The binder covers a largely hydrophobic stretch of helix, along with neighbouring loops, on an acyl carrier protein from Lentzea. It is a nanobody, numbered here sequentially along its chain. Structures and outcomes alike are computed, and no affinity has been measured.

Target: MTTVPPPASDTVLAAVSESLLELLGLTELHPETELVDSGVLSSLAMVGLIAKLERRFDIRIGKDDLELTNFRTPLAITRLVSAKTAATSAG

Starting nanobody: EVQLQASGGGFVQPGGSLRLSCAASGATSNLGAAGWFRQAPGKEREFVSAISLRDGSPHYYADSVKGRFTISRDNSKNTVYLQMNSLRAEDTATYYCAWLSIDPSDKIYRYWGQGTQVTVSS

Co-folded model of the target and the binder:
């Protein structure tokens, strides 16, 4: 048994995907779907997404996090959220 | 650089209405979306509404304000509005506008206004 909790990314991925489905009005979404270049995640959706993520995960997405690479896929968003959640716990 | 001016707050009785305005100036060509957030003393800032500045005005509302608040825009004035109807005491907060742009280097910029106070009290 490790002292590290189970990987949060699967649980976080499910929550991130749910947030994206709600925001975008979709019924399904692949974790590696390109969101930005495809136009699926517009600037408007991004404002709503950031707000949903901050509220749902009790995190702050700040200036240094605001790069498109962090938002290109549900997996990328999940990695950002997981990193911010870990930092909040450590502080 | 973008500068935001929020206005239109004030004191109003429950059931009343207010219209907030948020005007953007400066380097506004890359702005894609704007939104409103609010913060009551001792509480976390919460999302209120957002609108697209580019497309046929898609928009979102927080559940707590849906049906009572309407977001709109006037791109000729670089201004976003929040029409607030059927106001309740729990709507009392400082209201902040935010604008979001994505520049060609794939940086995301989010700009905040100073806020305008809305007080709903009998």
């Amino acid at each position: 048994m490790t002292t590290v909790p189970p990987p949060a990314s699967d649980t976080v991925l499910a929550a991130v995907s749910e947030s994206l489905l709600e925001l975008l009005g979709l019924t399904e979404l692949h974790p590696e779907t390109e969101l930005v270049d495809s136009g699926v995640l517009s600037s408007l959706a991004m404002v709503g997404l950031i707000a949903k993520l901050e509220r749902r995960f009790d995190i702050r997405i700040g200036k240094d996090d605001l790069e498109l690479t962090n938002f290109r896929t549900p997996l990328a968003i999940t990695r950002l959220v997981s990193a911010k959640t870990a930092a909040t716990s450590a502080g | 650089e973008v500068q935001l001016q929020a206005s239109g707050g004030g004191f109003v009785q429950p059931g009343g209405s207010l219209r907030l305005s948020c005007a953007a100036s400066g380097a506004t060509s890359n702005l894609g979306a704007a939104g409103w957030f609010r913060q009551a003393p001792g509480k976390e800032r919460e999302f209120v509404s957002a609108i697209s500045l580019r497309d046929g005005s898609p928009h979102y509302y927080a559940d707590s304000v849906k049906g009572r608040f309407t977001i709109s825009r006037d791109n000729s004035k670089n201004t976003v509005y929040l029409q607030m109807n059927s106001l309740r005491a729990e709507d009392t907060a400082t209201y902040y506008c935010a604008w979001l742009s994505i520049d060609p280097s794939d940086k995301i910029y989010r700009y905040w206004g100073q806020g305008t106070q809305v007080t709903v009290s009998s």

Each step makes replacements in the reference, the best design so far, and is judged against it.

## Step 1: Positions 50, 51 and 106

The combination p.Ala50Leu/p.Ile51Gly/p.Asp106Gln is predicted to be a worse binder, with no reliable pose. In the reference's CDR2, Ala50 rests on target Val47 and Ile51 grazes target Leu44. In CDR3, Asp106 contacts target Leu68 and forms a salt bridge with Arg72. Crowding, a looser loop or the lost charge could each contribute.

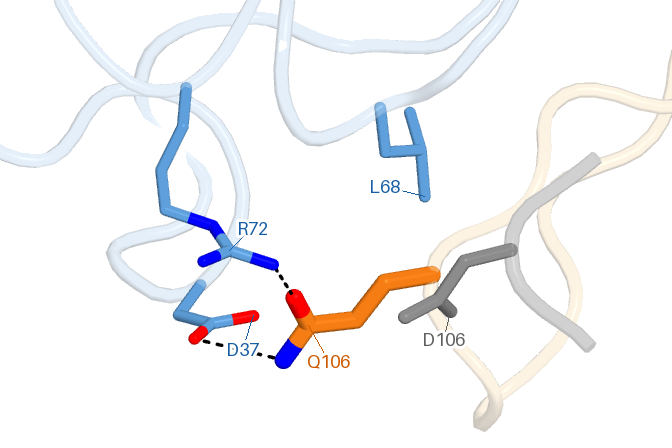
Close-up of p.Asp106Gln, with the old side chain gray, the new one orange, and target Asp37, Leu68 and Arg72 blue. The close-ups each come from a single predicted structure, whose polar contacts are dashed; a bond that most other predictions lack is treated as absent in the text.

## Step 2: Position 52

Against the target, p.Ser52Asp is predicted to outperform the reference, and it carries forward. Aspartate lies against target Leu44 just as serine does, while binder Pro58 eases away from that leucine. These contacts don't explain the gain.

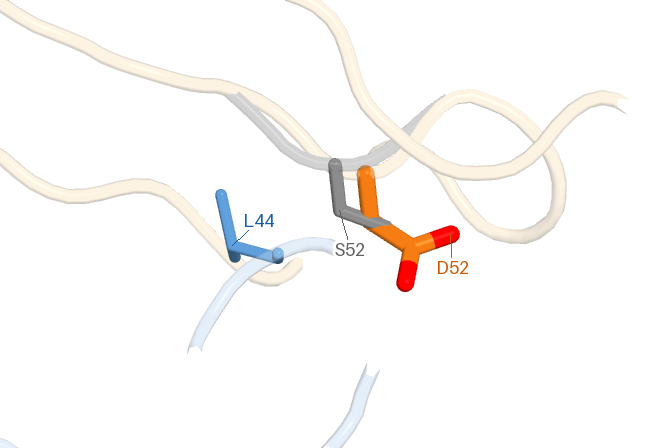
The p.Ser52Asp replacement beside target Leu44.

## Step 3: Position 108

With p.Ile108Lys, predicted binding is greatly diminished, and no dependable pose emerges. Binder Ile108 nestles among target Met46, Leu66, Glu67, Leu68 and Phe71. Despite the glutamate, this patch is mostly greasy, so burying a charge there is probably costly.

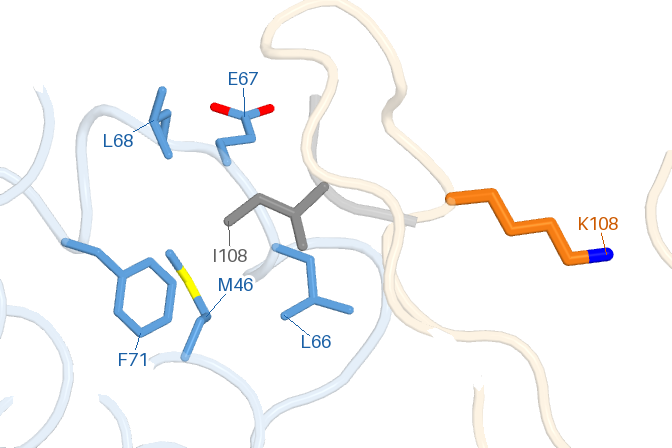
The p.Ile108Lys variant laid onto the earlier pose, with target Met46, Leu66, Leu68 and Phe71.

## Step 4: Positions 100, 108 and 110

Given p.Leu100Val/p.Ile108Met/p.Arg110Leu, the nanobody is expected to bind far worse, and it cannot be placed with confidence. In the reference, Leu100 covers target Ser43, Met46 and Val47, while Arg110 hydrogen-bonds to the backbone of target Ile61 and leans on Leu66. Valine is shorter than leucine, methionine is floppier than isoleucine, and a leucine side chain cannot hydrogen-bond, but their effects can't be separated here.

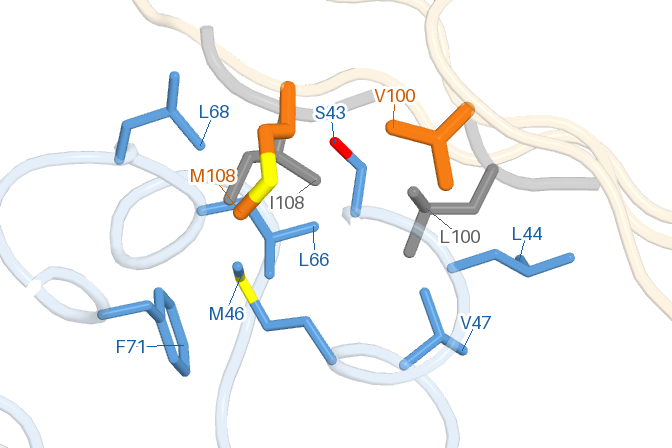
The p.Leu100Val and p.Ile108Met replacements near target Met46, Val47, Leu66 and Phe71.

## Step 5: Position 100

The p.Leu100His variant is modelled as a much worse binder, again without a trustworthy pose. A flat, polar ring is likely a poor substitute for leucine against the nonpolar side chains of target Met46 and Val47.

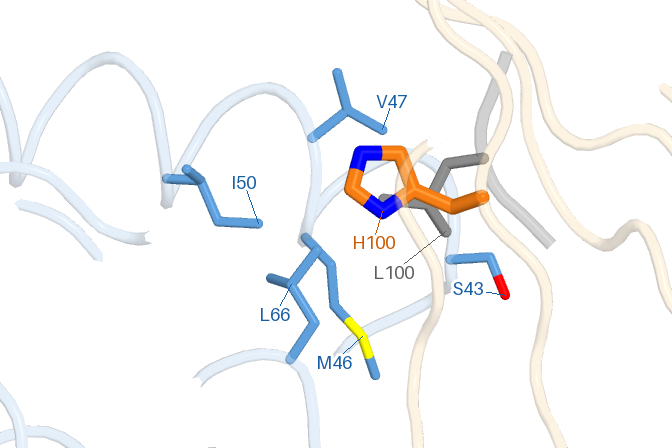
The p.Leu100His replacement with target Ser43, Met46 and Val47.

## Step 6: Position 108

On its own, p.Ile108Met performs below the reference in the prediction. Methionine keeps isoleucine's contacts, including a backbone hydrogen bond to target Leu66. Elsewhere, binder Arg110 gains a salt bridge to target Glu54, and binder Tyr60 leaves target Leu23. Being hydrophobic seems enough to preserve the pose, though the stiffer, branched isoleucine may fit better.

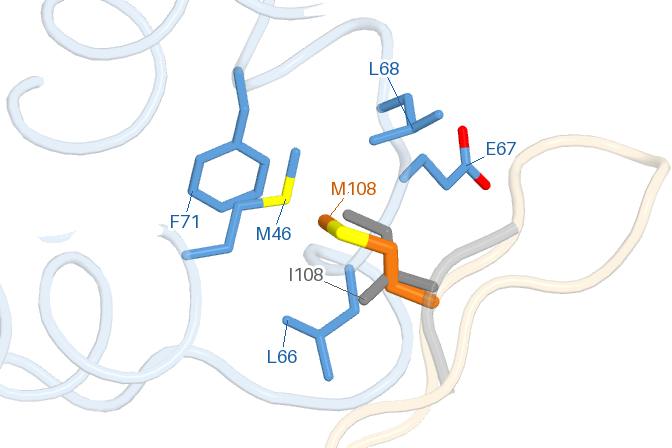
The p.Ile108Met replacement among target Met46, Leu66, Leu68 and Phe71.

## Step 7: Position 108

In the presence of p.Ile108Asn, modelled binding drops sharply and the pose becomes uncertain. Asparagine is close to isoleucine in size and is uncharged, which suggests that the patch around target Met46 and Phe71 disfavors polar groups in general.

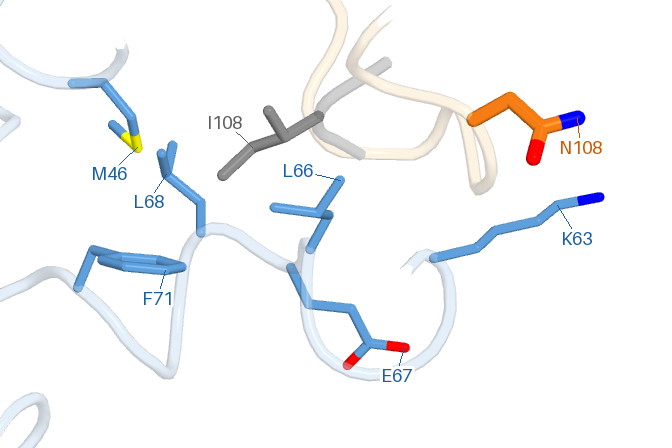
The p.Ile108Asn variant laid onto the earlier pose, with target Met46, Leu66, Leu68 and Phe71.

## Step 8: Position 58

If the nanobody is given p.Pro58Lys, it is predicted to bind far better, and this becomes the reference. Both residues only brush target Leu44, so direct contact offers no explanation. Removing proline may relax CDR2, or a positive charge may suit a target that is acidic overall.

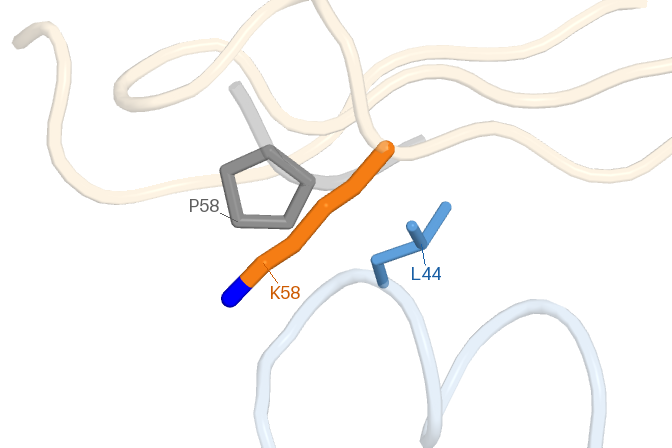
The p.Pro58Lys replacement near target Leu44.

## Step 9: Position 58

The p.Lys58Asp variant is expected to be a worse binder, so lysine stays. Aspartate sits more closely against target Leu44, and binder Ile108 regains a backbone hydrogen bond to target Leu66 that the current reference lacks. A decline despite added contact fits a preference for positive over negative charge here, without proving it.

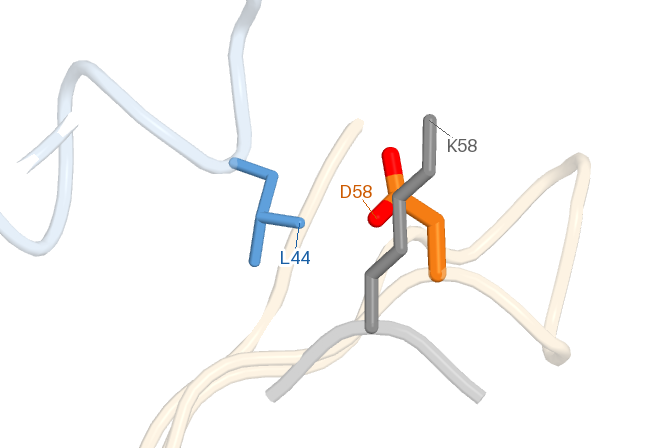
The p.Lys58Asp replacement near target Leu44.

## Step 10: Positions 29, 101 and 102

Against the target, p.Ser29Phe/p.Ser101Tyr/p.Ile102Leu is computed to do better, and all three replacements enter the reference. Binder position 29, in CDR1, makes no lasting contact before or after, and position 101 only skims target Ser43.

Leu102 keeps isoleucine's contacts with target Ser43 and Met46, including a backbone hydrogen bond to Ser43, and also reaches Leu41 and Leu68. Binder Ile108 picks up target Glu67. The broader hydrophobic coverage is a plausible cause, but no variant isolates it.

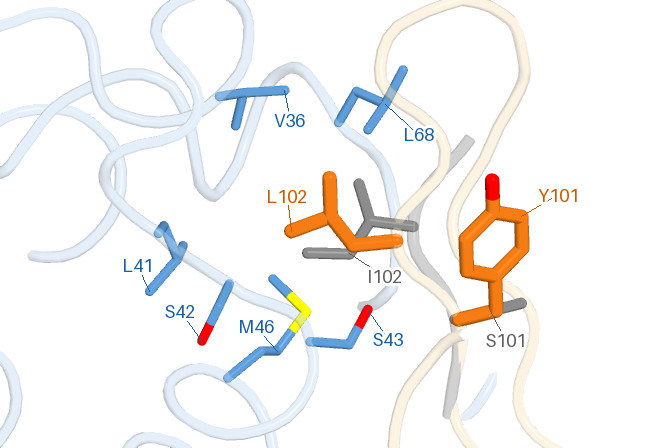
The p.Ser101Tyr and p.Ile102Leu replacements with target Leu41, Ser43, Met46 and Leu68.

## Step 11: Position 110

With p.Arg110Lys, predicted binding is much weaker. Lysine still lies on target Leu66 but loses the hydrogen bond to the Ile61 backbone, perhaps because it lacks arginine's reach and broad guanidinium group. Binder Leu102 and Pro104 also let go of target Leu41 and Val36, respectively. New salt bridges, from binder Glu44 to target Arg60 and binder Arg45 to target Glu54, don't compensate.

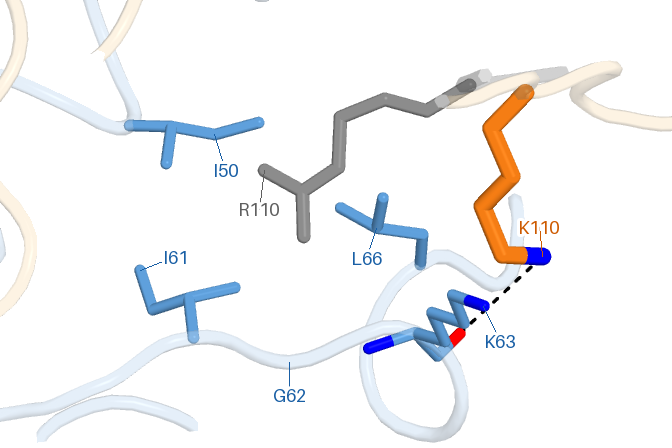
The p.Arg110Lys replacement beside target Ile61, Lys63 and Leu66.

## Step 12: Position 103

Given p.Asp103Trp, the nanobody is predicted to bind worse. Aspartate just reaches target Leu68, whereas tryptophan finds no steady partner. Binder Asp106 gains contact with target Leu68 and binder Lys107 pairs with target Glu67, but binder Arg45 approaches the like-charged target Arg60. The contacts with target Leu41 and Val36 vanish again, hinting that the bulky ring reshapes CDR3.

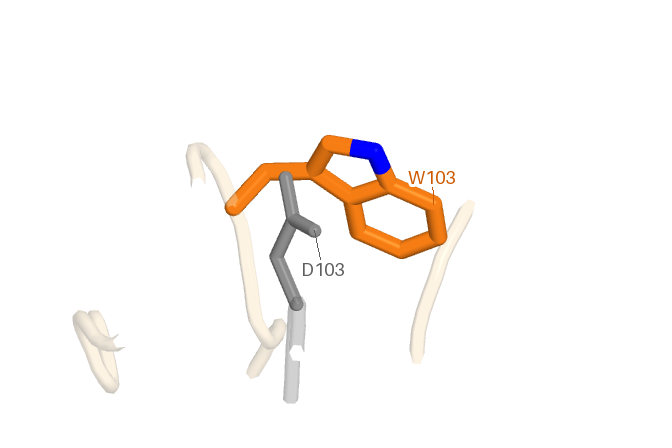
The p.Asp103Trp replacement, with no target residue close enough to be drawn.

## Step 13: Positions 52, 101 and 106

The prediction for p.Asp52Tyr/p.Tyr101Ser/p.Asp106Leu is a far worse binder with no credible pose. In the reference, Asp52 sits against target Leu44, while Tyr101 and Asp106 lightly touch target Ser43 and Leu68. A tyrosine at 52 might crowd the helix, though either other replacement could be responsible.

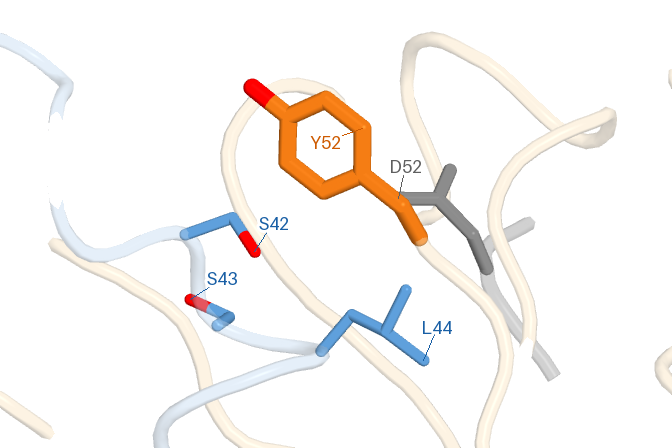
The p.Asp52Tyr replacement beside target Ser42, Ser43 and Leu44.

## Step 14: Position 100

Against the target, p.Leu100Ala falls far short of the reference in the model. Alanine keeps contact with target Val47 but loses Ser43 and Met46, and the pose shifts. Together with the histidine result, this suggests the site needs bulk as well as nonpolar character.

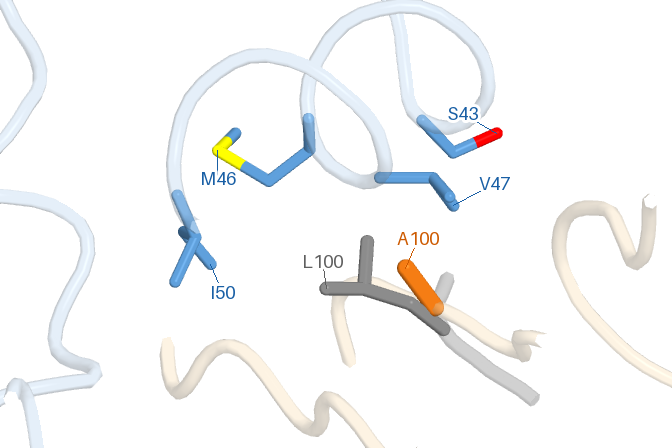
The p.Leu100Ala replacement with target Ser43, Met46 and Val47.

## Step 15: Position 110

In the presence of p.Arg110Gly, computed binding is diminished. Glycine gives up the hydrogen bond to target Ile61 and only grazes Lys63 and Leu66, while the framework salt bridges of step 11 reappear. Both replacements lose that hydrogen bond, which supports its importance, but the contacts don't settle why glycine costs less than lysine.

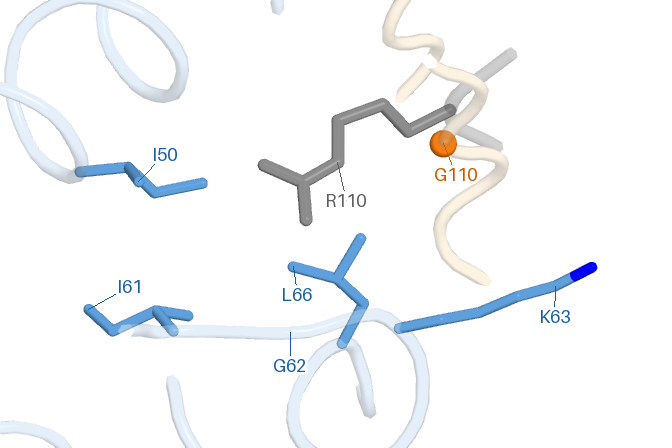
The p.Arg110Gly replacement near target Ile61, Lys63 and Leu66.

## Step 16: Positions 52, 100 and 106

If the nanobody carries p.Asp52His/p.Leu100Asn/p.Asp106Met, it is expected to bind far worse, and no convincing pose is found. The replaced residues face target Leu44, the Met46 and Val47 patch, and Leu68, respectively. A polar asparagine at 100 fits the earlier losses there, but it cannot be singled out.

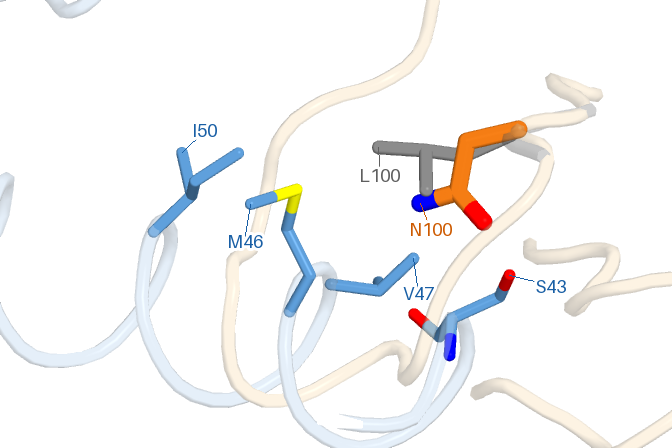
The p.Leu100Asn replacement laid onto the earlier pose, with target Ser43, Met46 and Val47.

## What this target wants

The best design is the one from step 10, carrying p.Ser29Phe/p.Ser52Asp/p.Pro58Lys/p.Ser101Tyr/p.Ile102Leu. It is predicted to bind far better than the start, with a confidently modelled interface.

Final nanobody: EVQLQASGGGFVQPGGSLRLSCAASGATFNLGAAGWFRQAPGKEREFVSAIDLRDGSKHYYADSVKGRFTISRDNSKNTVYLQMNSLRAEDTATYYCAWLYLDPSDKIYRYWGQGTQVTVSS

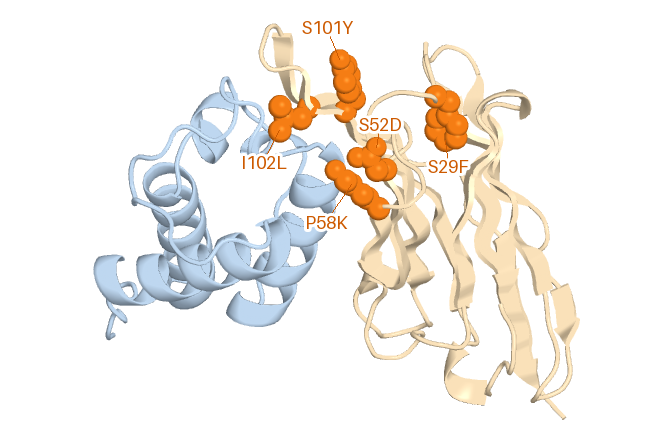
The final complex, with the target pale blue, the binder pale orange, and side chains that differ from the start as orange spheres.

The predictions favor a CDR3 that surrounds target Met46 with aliphatic side chains. Leu100 covers the helix, and Ile108 fills the patch by target Leu66, Leu68 and Phe71. Leu102 extends toward target Leu41, although its benefit is seen only alongside Phe29 and Tyr101. At 110 they favor arginine, which can reach the backbone of target Ile61.

Near target Leu44, Asp52 and Lys58 are preferred, for reasons the contacts leave open. Binder Ala33, Phe47, Ala50 and Tyr60 also line the helix, but none is tested alone.

The predictions argue against polar residues at binder positions 100 and 108, shrinking Leu100, exchanging Arg110 even for lysine, and placing tryptophan at 103. Extra salt bridges at the edge do not make up for losing the central packing and hydrogen bonding.